Researcher: The target is a quercetin dioxygenase-like cupin family protein, with this sequence: MDVAAINQLAAEQLAKAESAESGRSSVTVYSRPGARLRQTLMALTAGNVMGEHKSPGDASLLCIQGRVRLHAGDTELELAPGDLIAVPPQRHDVEALEPSALLLTVALH

The starting binder is this nanobody: QWQLVESGGGLVQAGGSLRLSCTASGRITLTGNVGWYRQTAGNEREWVAFIRGDGKLKYADSVKGRFTISRDNAKNTVYLQMNSLKPEDTAVYYCARLRGRNPRGIGNAYWGQGTPVTVSS

Predicted complex (target, then binder):
């Protein structure tokens, strides 16, 4: 069994995002052959907007570092470190208000 | 539910100044990656000025020293101060909220409807 150092991975991914043309970086932190659970750590530079047209399954988003705003339909929410939300089924955008790291958890179908 | 509105365009004599404003309402604020672009008939939109979410500024060579981009986060507004205007600056000016931070990476950007600027000689 291996321990994932999420806070250290977040700092590393934020540094990678700062050097990337896209302003984004991600790493899979949990995935196993045949498992229906996947967890991805994502880093966004300030002002970056990430969108999802459809969910691949049931999902949650945990803010690890920074601050993000989620836009979905008429709903607008801010997430600070430690905040968790269920990813809405409709189209949504995630906007980084400052350099931010997020943990996406997906239950695959 | 994105709405970007440019204003401040008009007719001005060469050597004059104009200040363009871009305001946003709805989902995404203008505190992120925002640029000004311009377009003449029959041509592609040309990048003019850019402010990144981290506050860094970039300008096209053709406007350096004459144009200044700035932002007022409290008003959710981005400005383009245009000084020493030339007839070549005549165009429709657009603001755009980009998803990324490369001013030329305009895919899936949010655009305003534009504000026309005419510089007479």
């Amino acid at each position: 069994m291996d321990v994932a150092a999420i806070n250290q991975l977040a700092a590393e991914q934020l540094a990678k995002a700062e050097s990337a043309e896209s302003g984004r970086s991600s790493v899979t932190v949990y995935s196993r052959p045949g498992a229906r659970l996947r967890q991805t750590l994502m880093a966004l530079t300030a002002g970056n907007v990430m969108g999802e047209h459809k969910s691949p399954g049931d999902a949650s988003l945990l803010c690890i570092q920074g601050r993000v705003r989620l836009h979905a339909g008429d709903t607008e929410l801010e997430l600070a470190p430690g905040d968790l939300i269920a990813v809405p089924p409709q189209r949504h955008d995630v906007e980084a208000l400052e350099p931010s790291a997020l943990l996406l958890t997906v239950a695959l179908h | 539910q994105w709405q970007l509105v440019e204003s401040g365009g008009g007719l001005v004599q060469a050597g004059g100044s104009l200040r363009l404003s871009c305001t946003a309402s709805g989902r995404i604020t203008l505190t992120g990656n925002v640029g000004w672009y311009r377009q003449t008939a029959g041509n592609e939109r040309e990048w003019v000025a850019f402010i990144r979410g981290d506050g860094k500024l970039k300008y096209a060579d053709s406007v350096k020293g004459r144009f200044t981009i700035s932002r007022d986060n409290a008003k959710n507004t981005v400005y383009l101060q245009m000084n020493s205007l030339k007839p070549e600056d005549t165009a429709v000016y657009y603001c755009a909220r980009l998803r990324g931070r490369n001013p030329r990476g305009i895919g899936n950007a949010y655009w305003g409807q534009g504000t026309p600027v005419t510089v007479s000689s």

Modeller: All structures and effects on binding here are computed estimates, plausible but not measured.

Researcher: What does R97I+G100N do in the binder's CDR3 loop?

Modeller: Arg97 forms a salt bridge with target Glu95 and hydrogen-bonds to the backbone of target Gly47, while Gly100 grazes target Ser22 and Asn48. The predicted effect is strongly negative, with no reliable binding pose. Isoleucine cannot replace arginine's polar contacts, a likely cause, though Asn100 may contribute.

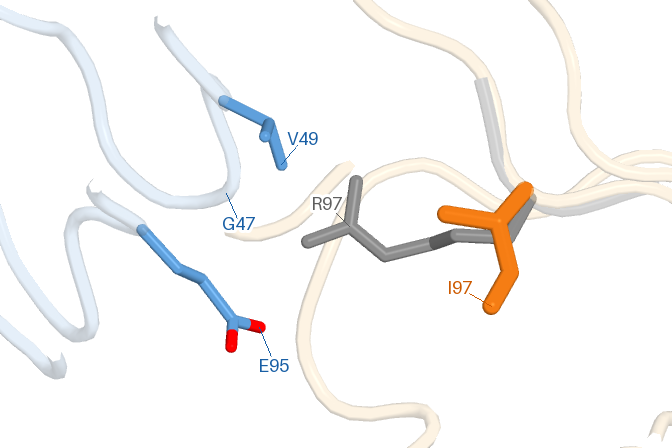
R97I is shown with the old side chain in gray, the new one in orange, and target Gly47, Val49 and Glu95 in blue. In every panel, a dashed line is a polar contact in that particular model; a bond that most other predictions lack is treated as absent in the text.

Researcher: And R99P+I106P in the same loop?

Modeller: Arg99 lies against target Val49, shares a backbone hydrogen bond with it and pairs with target Asp93. Ile106 has no lasting contact. This variant is predicted to be very damaging, and its placement is uncertain. Two prolines may constrain the loop too much.

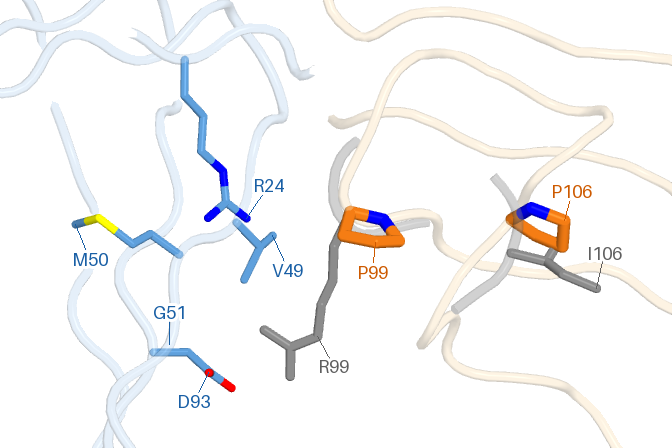
R99P+I106P is shown with target Arg24, Val49 and Asp93.

Researcher: What about R27L+R97N+R101G?

Modeller: Arg27, in CDR1, brushes target His71 and Glu76. Arg97 holds target Gly47 and Glu95, and Arg101 meets target Glu18 through packing, a salt bridge and a hydrogen bond to its backbone. The predicted effect is sharply negative. No clear pose emerges, probably because two acidic target residues lose their positive partners.

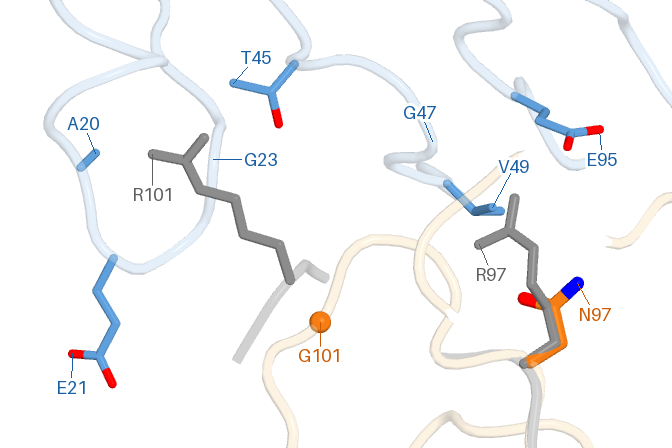
R97N+R101G appears with target Glu21, Thr45, Gly47 and Glu95.

Researcher: How does T31S+R101G fare?

Modeller: Thr31 only skims target Glu95, whereas Arg101 grips target Glu18. The pair is predicted to be highly damaging and has no dependable pose, even with binder Arg97 present. T31S is chemically mild, so losing the Arg101 side chain seems the likelier cause.

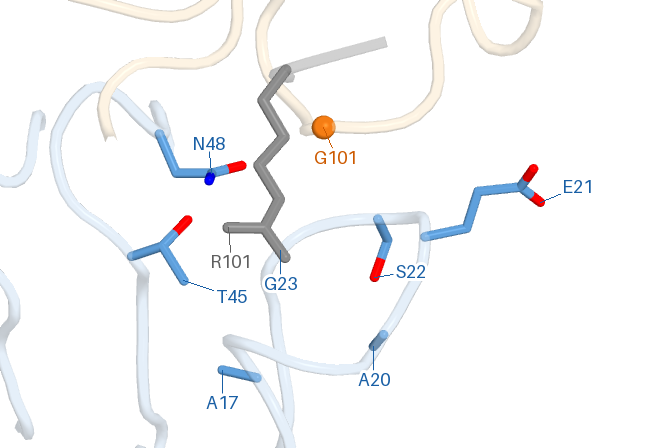
R101G is drawn with target Ala20, Glu21, Ser22 and Thr45.

Researcher: What happens with T31N+G53P?

Modeller: Thr31 lightly touches target Glu95, as Gly53 in CDR2 does target Ala46 and Gly47. Here the predicted effect is negative, and the pose is unsettled. Such faint contacts explain little, although proline might distort the CDR2 turn.

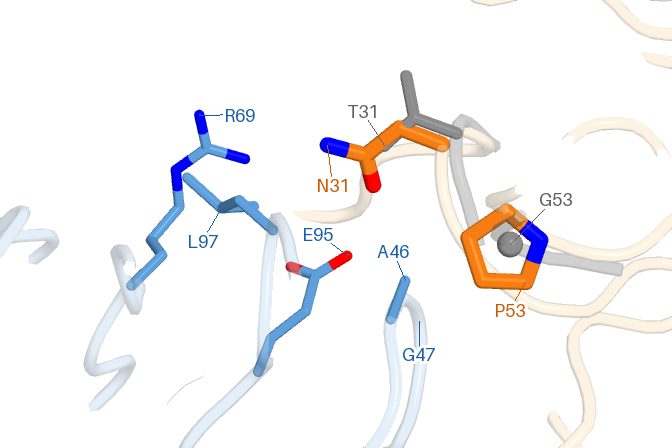
T31N+G53P is shown near target Ala46, Gly47 and Glu95.

Researcher: And T29Q+D54Y+R99N?

Modeller: Thr29 hydrogen-bonds to target Glu95, Asp54 sits near the similarly charged target Glu18, and Arg99 engages target Val49 and Asp93. Together the changes are predicted to be severely damaging, leaving no trustworthy pose. Short, polar asparagine may cover Val49 poorly, but its part cannot be separated from the others.

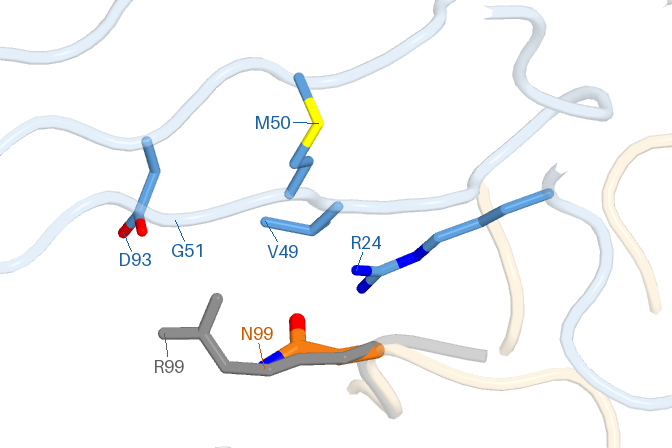
R99N appears beside target Arg24, Val49 and Asp93.

Researcher: What does R27H+T29S do?

Modeller: Arg27 grazes target His71 and Glu76, and Thr29 has its hydrogen bond to target Glu95. The predicted effect is positive, so this variant becomes the parent sequence. His27 rests against target His71, Ser29 only brushes target Arg69 and Glu95, and binder Asn102 gains packing against target Glu21. The added packing may outweigh the lost hydrogen bond.

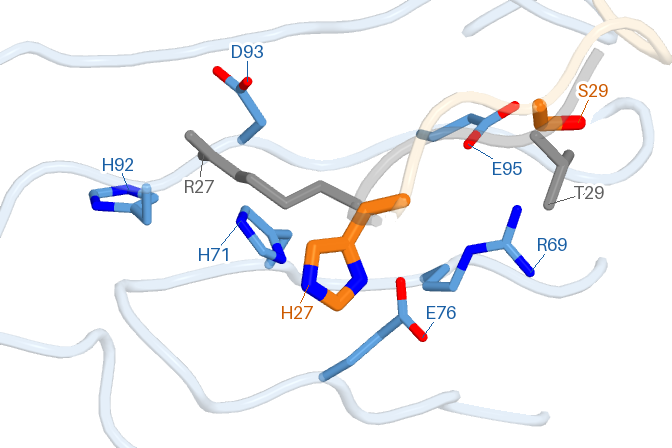
R27H+T29S is shown with target Arg69, His71, Glu76 and Glu95.

Researcher: What comes of adding G100T+N108D?

Modeller: Gly100 scarcely reaches target Ser22 and Asn48, and Asn108 has no stable contact. This is predicted to be advantageous, and both changes join the parent sequence. Thr100 nestles against target Ser22 and Arg24, while binder Arg101 gains packing and a backbone-to-backbone hydrogen bond with that serine. Threonine plausibly fills a gap and steadies the loop, though Asp108, still without a steady contact, could contribute.

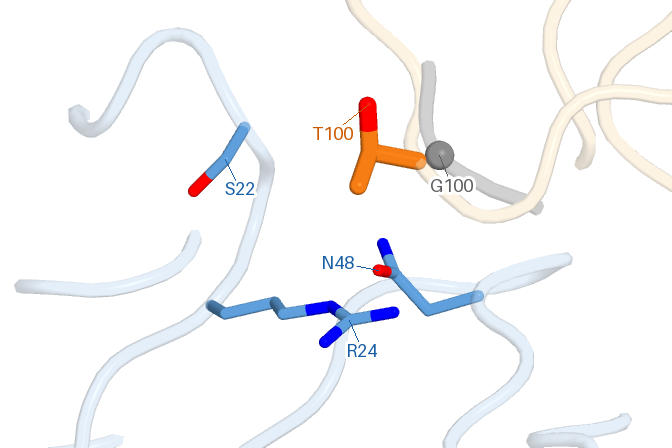
G100T is drawn with target Ser22, Arg24 and Asn48.

Researcher: How about N33K+D54Y?

Modeller: Asn33 sits against target Gly47 and hydrogen-bonds to its backbone, and Asp54 is near target Glu18. The predicted effect is strongly negative, without a reliable pose. Any relief of charge repulsion may be outweighed by a poor fit of the longer lysine or the bulky tyrosine.

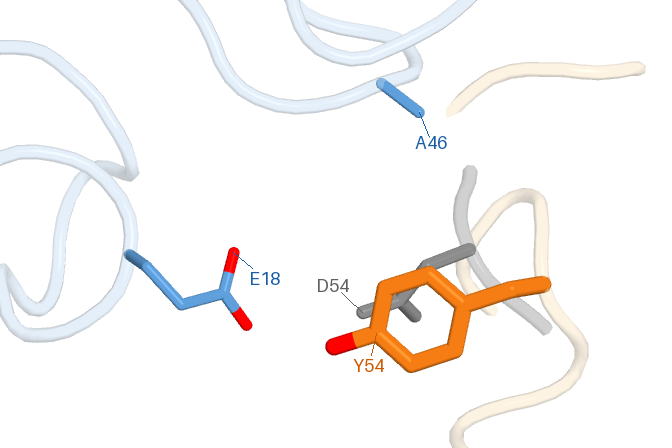
D54Y appears with target Glu18 and Ala46.

Researcher: And S29H+N33V+R52H?

Modeller: Ser29 skims target Glu95, Asn33 bonds to target Gly47, and Arg52 just reaches target Glu18. This combination is predicted to be very damaging, and the binder's position becomes unclear. Valine's side chain cannot make asparagine's hydrogen bond, which is one possible reason.

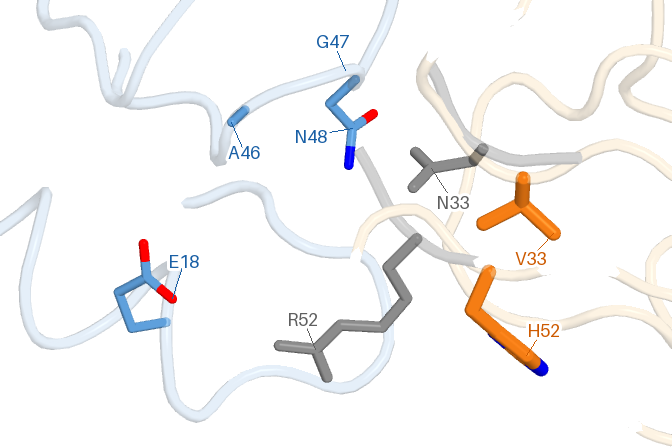
N33V+R52H is shown with target Glu18, Ala46 and Gly47.

Researcher: What is expected of G32N+T100S?

Modeller: Gly32 lightly touches target Gly47 and Glu95, while Thr100 leans on target Ser22 and Arg24. A large negative effect is predicted, with no settled pose. There may be little room for a side chain at binder position 32, and serine lacks the threonine methyl group that could support packing.

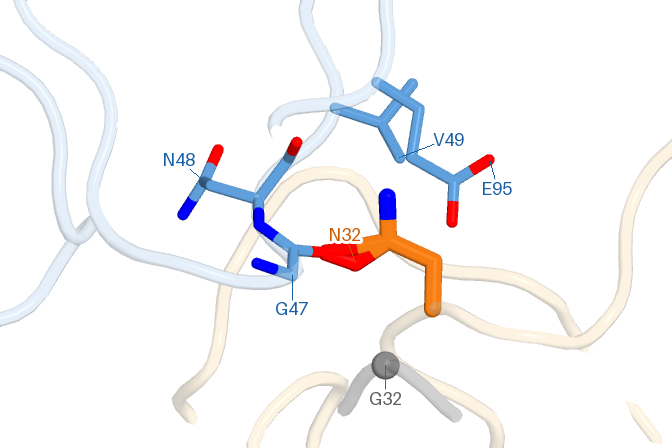
G32N is drawn near target Gly47, Asn48, Val49 and Glu95.

Researcher: What about I28V+R99M+G105D?

Modeller: Ile28 and Gly105 have no lasting contacts. Arg99 holds target Val49 and Asp93, but also lies near the positive target Arg91. The variant is predicted to be advantageous and becomes the parent sequence. Met99 keeps the packing and backbone pairing with Val49, and its backbone hydrogen-bonds to target Arg24. Methionine may preserve arginine's long hydrophobic stem while avoiding repulsion, offsetting the lost salt bridge. Val28 and Asp105 make no steady contact, but indirect effects remain possible.

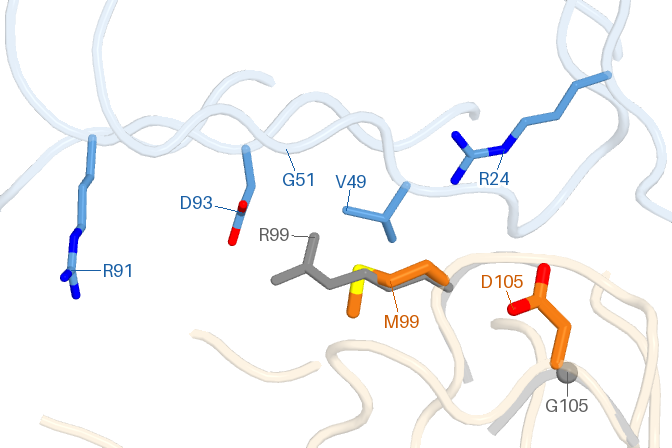
R99M+G105D appears with target Arg24, Val49, Arg91 and Asp93.

Researcher: How does H27R+M99P compare with that?

Modeller: His27 rests on target His71, and Met99 engages target Val49 and Arg24. The predicted effect is negative. Arg27 only grazes His71, while Pro99 keeps the backbone hydrogen bonds but loses the packing against Val49. Binder Arg97 also loses its hydrogen bond to target Gly47. A looser fit at these sites probably explains the decline.

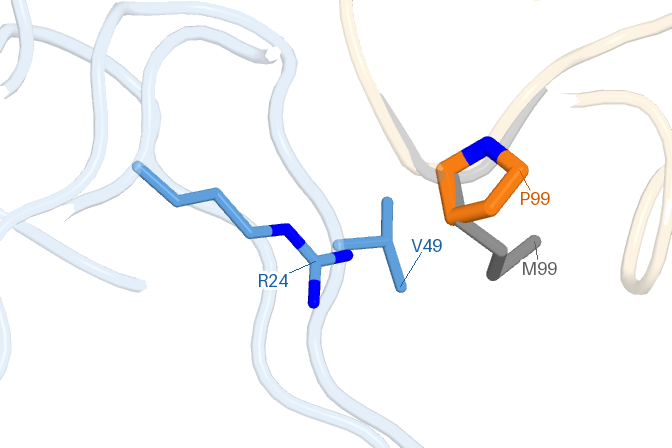
M99P is shown beside target Arg24 and Val49.

Researcher: What happens with G32Q+L98Y?

Modeller: Gly32 and Leu98 both brush target Gly47, and Gly32 also skims target Glu95. These changes are predicted to be severely damaging, and no clear pose results. Both add bulk, which could crowd the close approach to Gly47.

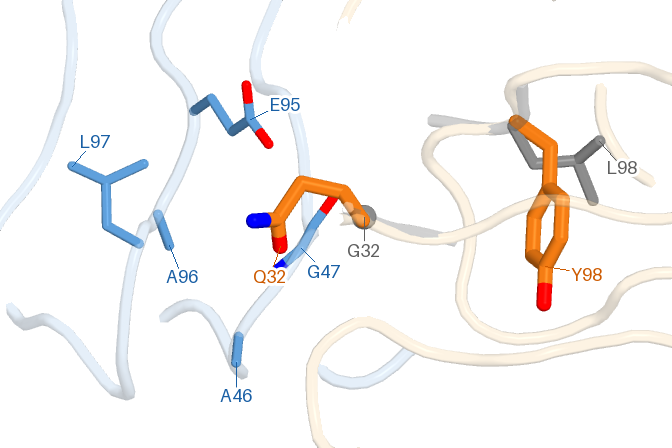
G32Q+L98Y is drawn with target Ala46, Gly47 and Glu95.

Researcher: And R52F+R97Q?

Modeller: Arg52 has a marginal contact with target Glu18, while Arg97 links target Gly47 and Glu95. The predicted effect is heavily negative, with the pose in doubt. Neutral glutamine cannot form the salt bridge. Each variant replacing Arg97 fares much worse, suggesting that its charge matters, although each includes other changes.

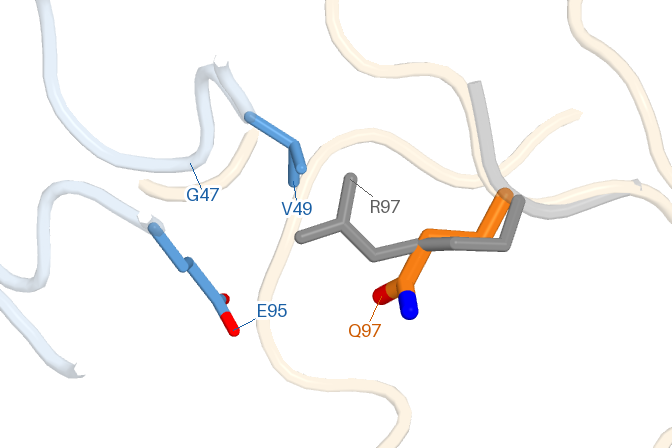
R97Q appears near target Gly47, Val49 and Glu95.

Researcher: What does S29K+T31V+T100Q do?

Modeller: Ser29 grazes target Arg69 and Glu95, Thr31 brushes the same glutamate, and Thr100 fits against target Ser22 and Arg24. The set is predicted to be highly damaging and cannot be placed reliably. Glutamine may be too long for threonine's niche, and lysine might repel Arg69.

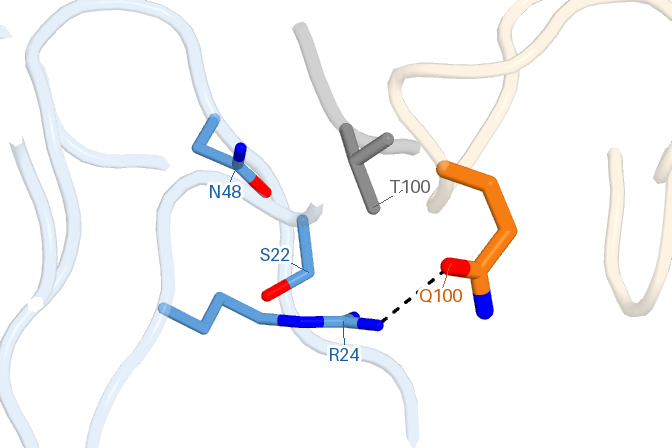
T100Q is shown with target Ser22, Arg24 and Asn48.

Researcher: How about N33Y+R101T+Y110N?

Modeller: Asn33 hydrogen-bonds to target Gly47, and Tyr110 to target Asp93. Arg101 forms a salt bridge with target Glu18, bonds to the target backbone at Glu18, Ala20 and Ser22, and lies across target Ser22, Gly23 and Thr45. The predicted effect is strongly negative, with no dependable pose. Disturbing so many contacts at once is the probable cause.

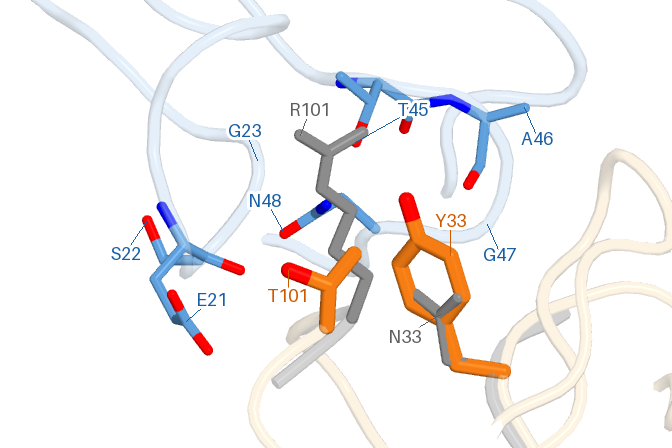
N33Y+R101T is drawn with target Ser22, Gly23, Thr45 and Gly47.

Researcher: Which design is best overall?

Modeller: The one carrying R27H+I28V+T29S+R99M+G100T+G105D+N108D. Relative to the start, the predicted effect is strongly positive, and the interface is modelled with confidence. Its sequence is: QWQLVESGGGLVQAGGSLRLSCTASGHVSLTGNVGWYRQTAGNEREWVAFIRGDGKLKYADSVKGRFTISRDNAKNTVYLQMNSLKPEDTAVYYCARLMTRNPRDIGDAYWGQGTPVTVSS

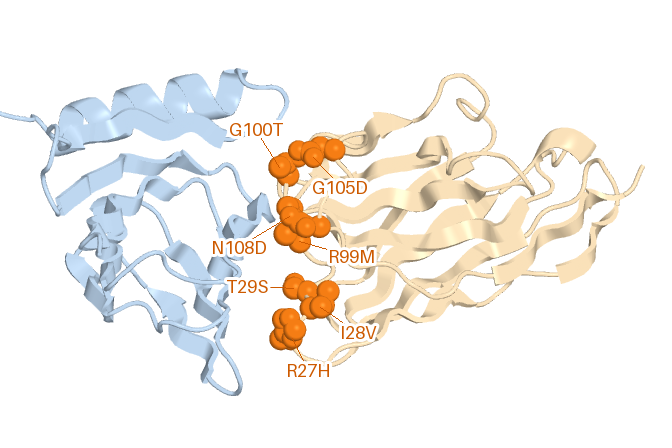
The whole final complex shows the target in pale blue and the binder in pale orange, with side chains that differ from the start as orange spheres.

Researcher: What does this target want from a binder?

Modeller: The predictions favor an interface carried mainly by CDR3, with arginines at binder positions 97 and 101 to meet target Glu95 and Glu18 and nearby backbone. Between them, they favor a flexible, uncharged methionine at 99 against target Val49 and a compact threonine at 100 against target Ser22 and Arg24. Binder Asn102 packs against target Glu21, and binder Tyr110 supplies a hydrogen bond to target Asp93. In CDR1, the preference is for a histidine ring at 27 against target His71 and an asparagine at 33 to bond with the backbone of target Gly47.

Because the changes come in groups, these individual preferences are inferences. With that caution, the predictions argue against removing binder Arg97, Arg101 or Asn33, enlarging Gly32, or placing proline at 99 or a longer side chain at 100.